Client: The target is a DUF1508 domain-containing protein. Where does my 75-residue minibinder sit on it?

Target sequence: MSSWYELKANTSGTFRFRLKSGDGSTLLESGLYDDRETVERAIGEFRRHCGQEERYQKLIHSGGKNYFVLRGAEKEVLVTSHLYDSEAARREAISLIAEVGQTTLVKDAA

Starting binder: MMDEKDLRELRDMLEFIAEDPEASIEDLEVLMLDEIESGLGRRMFRRLFRKYGEREVYRVMYEFLGEVERRRAAA

Consultant: Its helices and connecting loops lie against the target's strands and neighbouring loops. All the structures and outcomes here are computed, and none has been tested experimentally.

Client: What happens with D12N in the binder's first helix, together with G39S in the loop after its second?

Consultant: Computed binding goes up sharply. D12 only grazes target N10 and S12, and N12 has no lasting contact. S39 rests against target Y33, where glycine had no steady partner. Binder E37 gains a salt bridge to target R71 and a backbone hydrogen bond to V77, while binder E26 trades its salt bridge with target K65 for packing against H61. Neither change can be credited alone, and both enter the parent, the design that later steps build on.

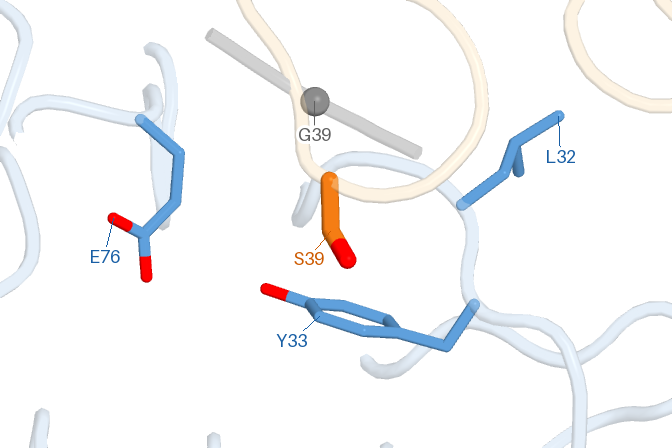
G39S near target L32, Y33 and E76, with the old binder laid onto the new pose, the old residue gray, the new orange and the target's residues blue. In every panel, a dashed line is a polar contact in that particular model; the text counts only contacts that most of the models share.

Client: What about E22A, in the loop between the first two helices?

Consultant: It is computed to be very unfavorable. E22 only brushes target K20, G24, S25 and T26, yet the alanine variant cannot be placed reliably. Losing a negative charge near K20 may matter, but such light contacts explain little.

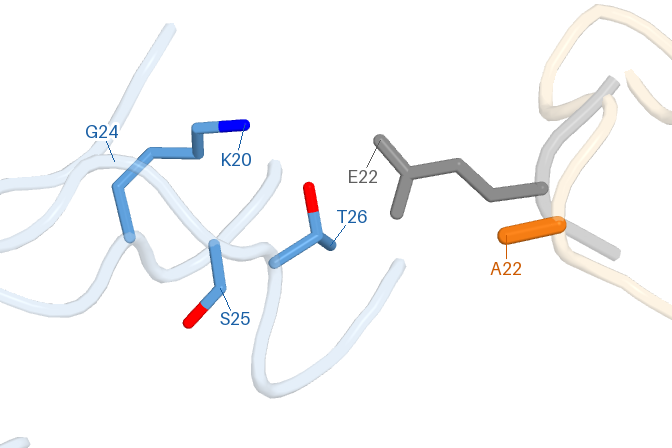
E22A beside target K20, G24, S25 and T26.

Client: And D20N, in the same loop?

Consultant: That is predicted to impair binding severely. D20 forms a salt bridge with target R18, although it also lies near the acidic target E29. Asparagine has a similar size but no charge, and leaves no dependable pose, which suggests that the attraction to R18 matters.

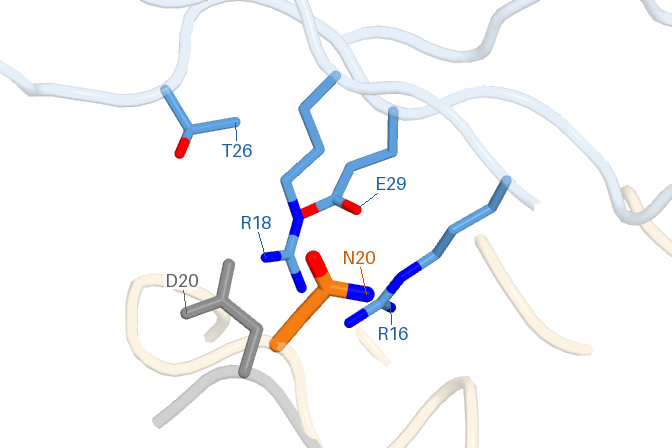
D20N laid onto the parent's pose, with target R16, R18, T26 and E29.

Client: What does D3S do, near the binder's amino terminus?

Consultant: Computed binding is essentially unchanged. Neither residue keeps in contact with the target, and the parent retains D3.

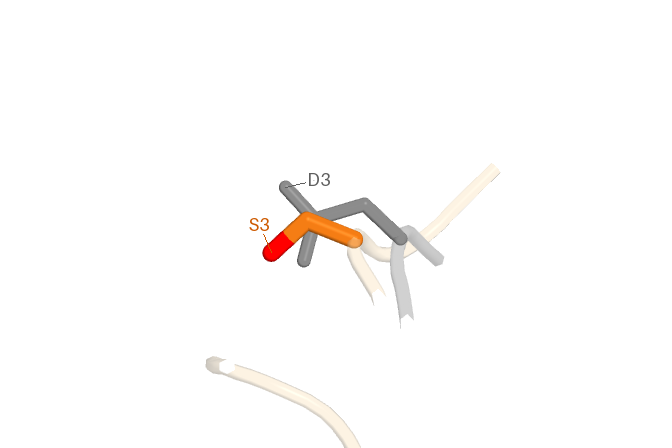
D3S, with no target residue near enough to draw.

Client: How does V30A fare, in the second helix?

Consultant: The variant is expected to be a much weaker binder. V30 nestles against target H61, Y67 and L83, whereas with alanine the binder's placement is uncertain. A lone methyl group probably cannot fill this largely hydrophobic patch.

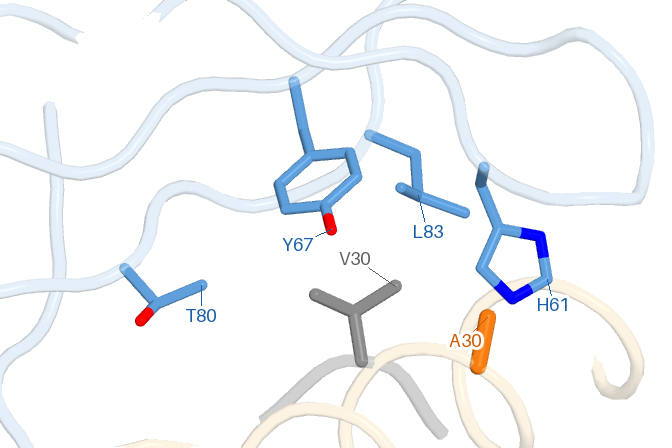
V30A among target H61, Y67, T80 and L83.

Client: And L40S, in the third helix?

Consultant: Computed binding goes down steeply. Like leucine, serine touches target L32 and Y33 and makes a backbone hydrogen bond with L32. It even adds a hydrogen bond to target D34, which apparently cannot replace leucine's nonpolar bulk.

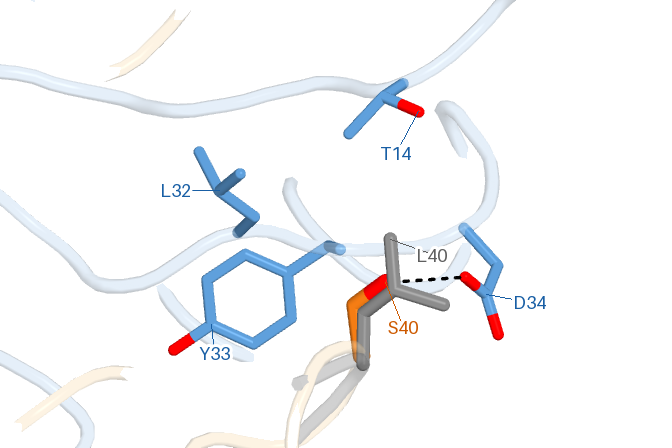
L40S with target T14, L32, Y33 and D34.

Client: Suppose the second helix takes both D27Y and L31Y?

Consultant: The pair is computed to be strongly unfavorable. D27 hydrogen-bonds to the backbone of target L83; Y27 instead bonds to target E29 and the T80 backbone. L31 lies against target E29 and T80; Y31 bonds to target R16 and the S30 backbone. Meanwhile binder V30 loses target L83, and binder E29 loses its packing against H61. The large rings may displace the helix, though their effects cannot be separated.

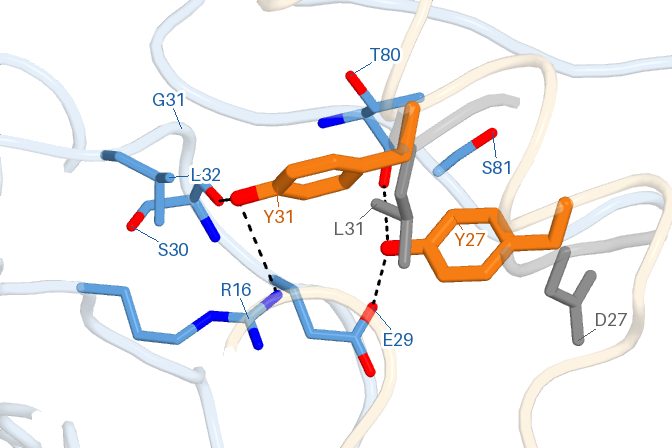
D27Y and L31Y with target R16, E29, S30, T80 and S81.

Client: What about E19W, just after the first helix?

Consultant: It is predicted to impair binding greatly. The salt bridge from E19 to target K8 is removed, and no reliable pose emerges. A bulky neutral ring is presumably a poor substitute for that charge pairing.

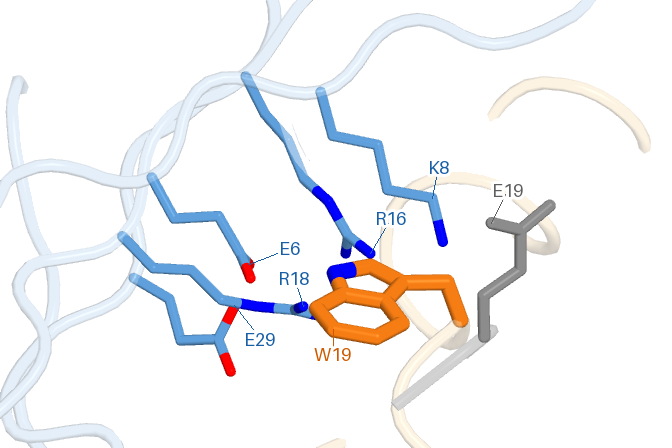
E19W laid onto the parent's pose, near target E6, K8, R16, R18 and E29.

Client: Back in the third helix, how does L40V do?

Consultant: Computed binding goes down, though less than with serine. Valine keeps the backbone bond to target L32, lies against L32 and Y33, and also touches target D34. Together, the two substitutions suggest that both hydrophobicity and leucine's longer shape count here.

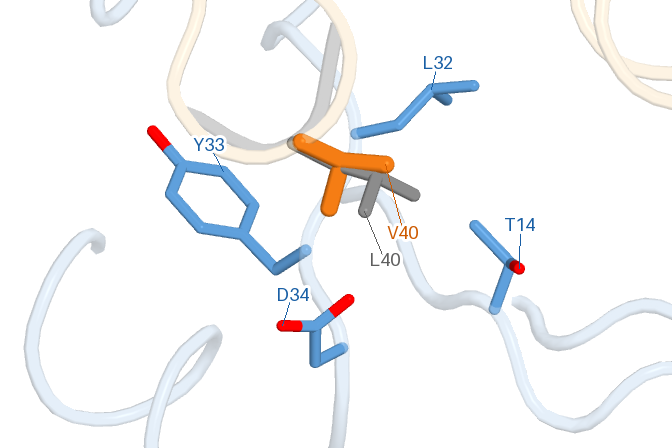
L40V with target T14, L32, Y33 and D34.

Client: And D20E, in the loop after the first helix?

Consultant: This is predicted to improve binding, and it joins the parent. Glutamate keeps the salt bridge to target R18 and now packs against target E29, despite their like charges. Set beside D20N, this suggests that the charge is needed and that an extra methylene positions it more comfortably.

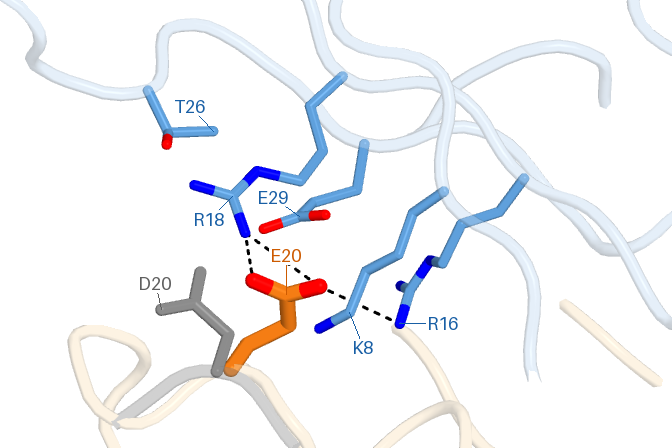
D20E with target K8, R16, R18, T26 and E29.

Client: What does E26Y do, early in the second helix?

Consultant: It gives what is expected to be a far weaker binder. E26 rests on target L83, while tyrosine turns to H61 and G63, hydrogen-bonding to both. Binder E29 loses its packing against H61, and binder R42 its salt bridge with target E74. The new bonds seem not to repay the disturbance.

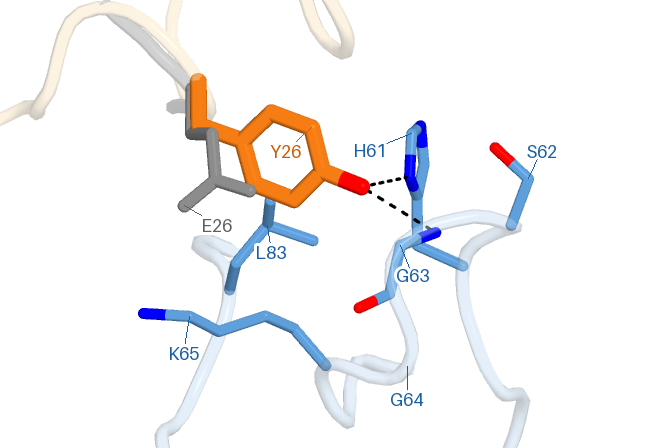
E26Y near target H61, G63, K65 and L83.

Client: How about E22T, in the preceding loop?

Consultant: Computed binding drops markedly. In this parent E22 just skims target T26; threonine has no persistent contact, and binder S38 loses its hydrogen bond to the target V77 backbone. As with alanine, the missing charge is a possible cause that the contacts do not establish.

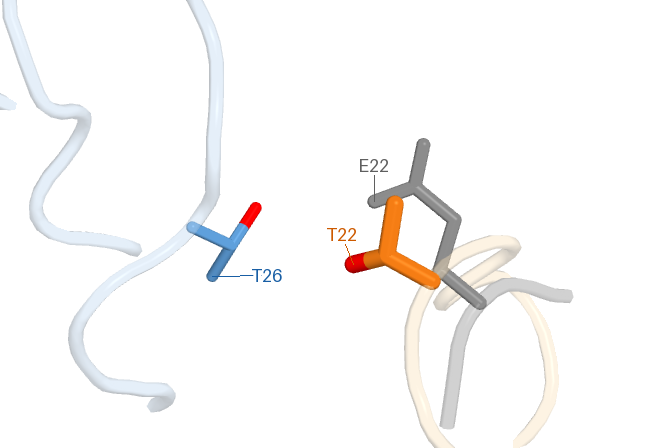
E22T beside target T26.

Client: What if F16T in the first helix is combined with E29T in the second?

Consultant: That step is computed to be highly unfavorable. F16 spreads across target K8, A9, N10, T14, F15, R16 and L32. T16 keeps a backbone bond to R16 and adds a hydrogen bond to S12, but packs against only N10 and L32. Binder T29 loses glutamate's hydrogen bond to target H61, and binder M13 leaves target L32. Either change could contribute.

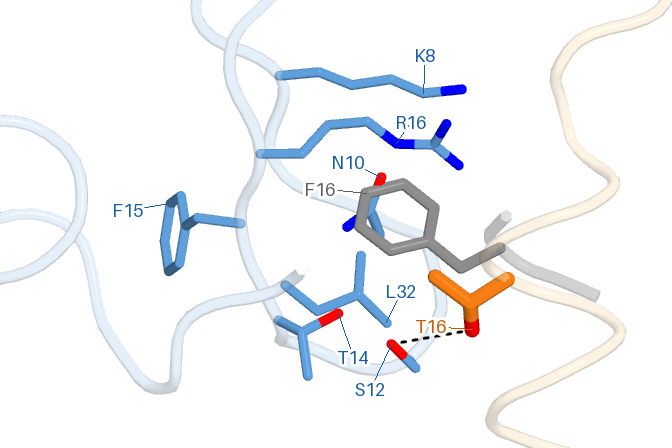
F16T with target K8, N10, S12, T14, R16 and L32.

Client: And F16E with E29Q, at those same positions?

Consultant: Computed binding again goes far down. Q29 preserves the contacts with target H61, while E16 exchanges the ring's broad packing for hydrogen bonds to target S12 and T14. Binder M13 and R42 lose target L32 and E74, respectively. The missing ring is a plausible common cause, but neither step isolates it.

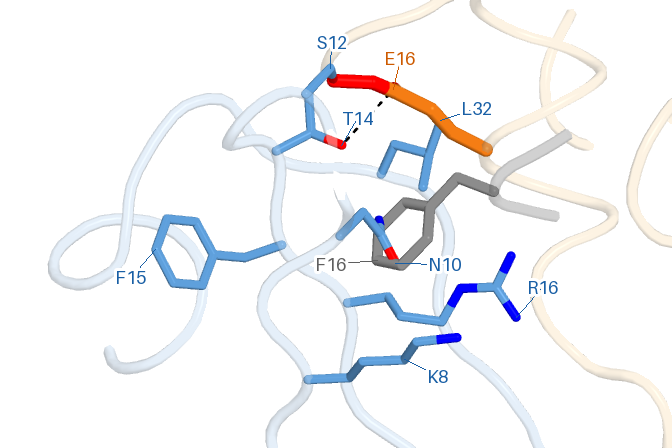
F16E with target K8, N10, S12, T14, R16 and L32.

Client: What about D34A, in the binder's second helix?

Consultant: It is computed to be favorable and is carried into the parent. Alanine gives up aspartate's hydrogen bond to target T80 but still sits against it, and binder E22 gains a salt bridge with target K20. A small nonpolar group may fit better because burying a carboxylate costs more than that hydrogen bond returns.

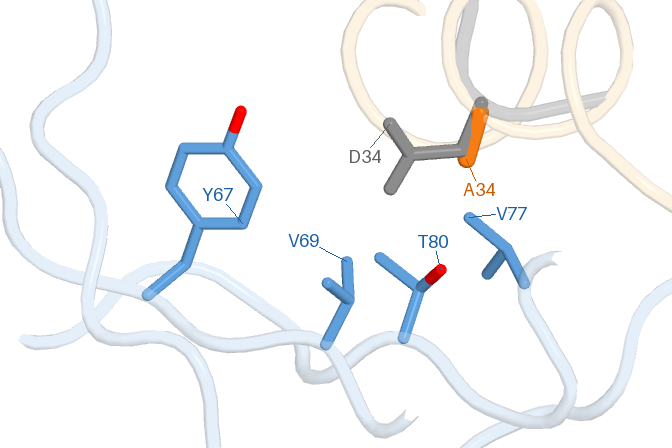
D34A near target Y67, V69, V77 and T80.

Client: How do E26A and E35Y fare together, in that helix?

Consultant: They are predicted to impair binding. E26 lies against target H61 and L83, which alanine hardly reaches. Y35 covers target G31 and L32 but lacks glutamate's hydrogen bond to the L32 backbone. Contacts around the first helix shift too: binder E19 gains a salt bridge to target R16, while binder F16 loses its backbone bond there. The cost cannot be assigned to one change.

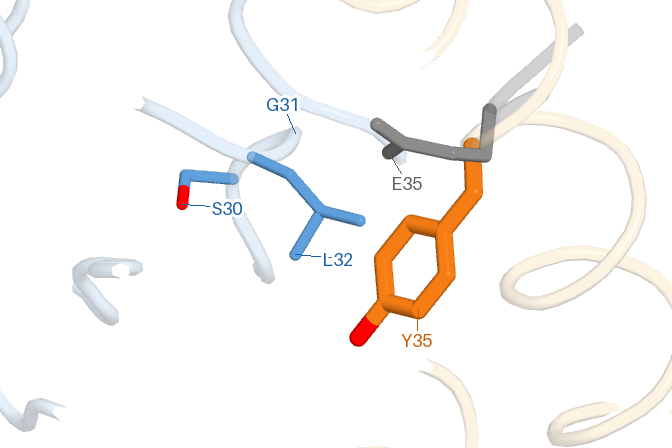
E35Y beside target S30, G31 and L32.

Client: And E26H by itself?

Consultant: The variant is expected to be a weaker binder. Histidine loses the packing against target H61 and only grazes L83, and binder S38 loses its bond to the target V77 backbone. Glutamate's flexible, charged chain may suit this spot better than any of the replacements.

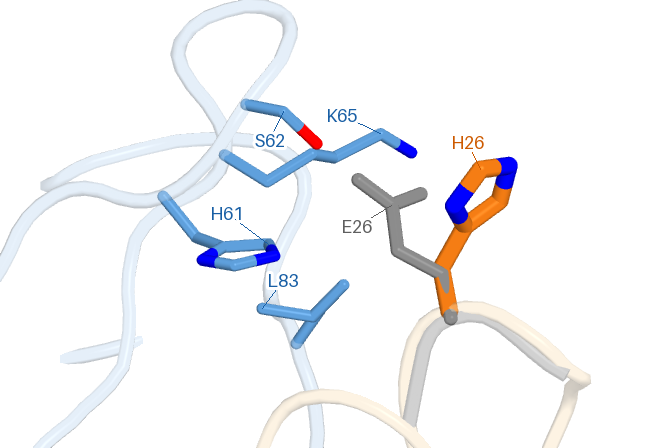
E26H near target H61, S62, K65 and L83.

Client: Which design comes out best overall?

Consultant: The parent carrying D12N, D20E, D34A and G39S. It is expected to be a much stronger binder than the starting design, and its interface is predicted with confidence.

Final binder: MMDEKDLRELRNMLEFIAEEPEASIEDLEVLMLAEIESSLGRRMFRRLFRKYGEREVYRVMYEFLGEVERRRAAA

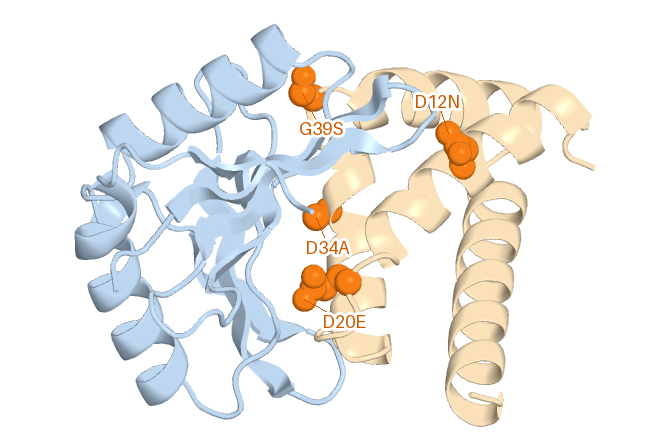
The final complex, with the target pale blue, the binder pale orange and the side chains that differ from the start as orange spheres.

Client: So what does this target want from a binder?

Consultant: The predictions favor nonpolar anchors: binder V30 against target H61, Y67 and L83, binder L40 against L32 and Y33, and probably the ring of binder F16 between K8 and R16. At binder position 34, facing target T80, they prefer alanine to aspartate.

Around these, they favor glutamates at binder positions 19, 20 and 22, paired with target K8, R18 and K20, and another at 26, beside H61 and L83. Binder S39, against target Y33, is supported only in combination with N12.

They argue against shrinking the anchors, neutralizing those loop acids, or placing aromatic rings at the tested second-helix positions, even where the replacement makes new hydrogen bonds.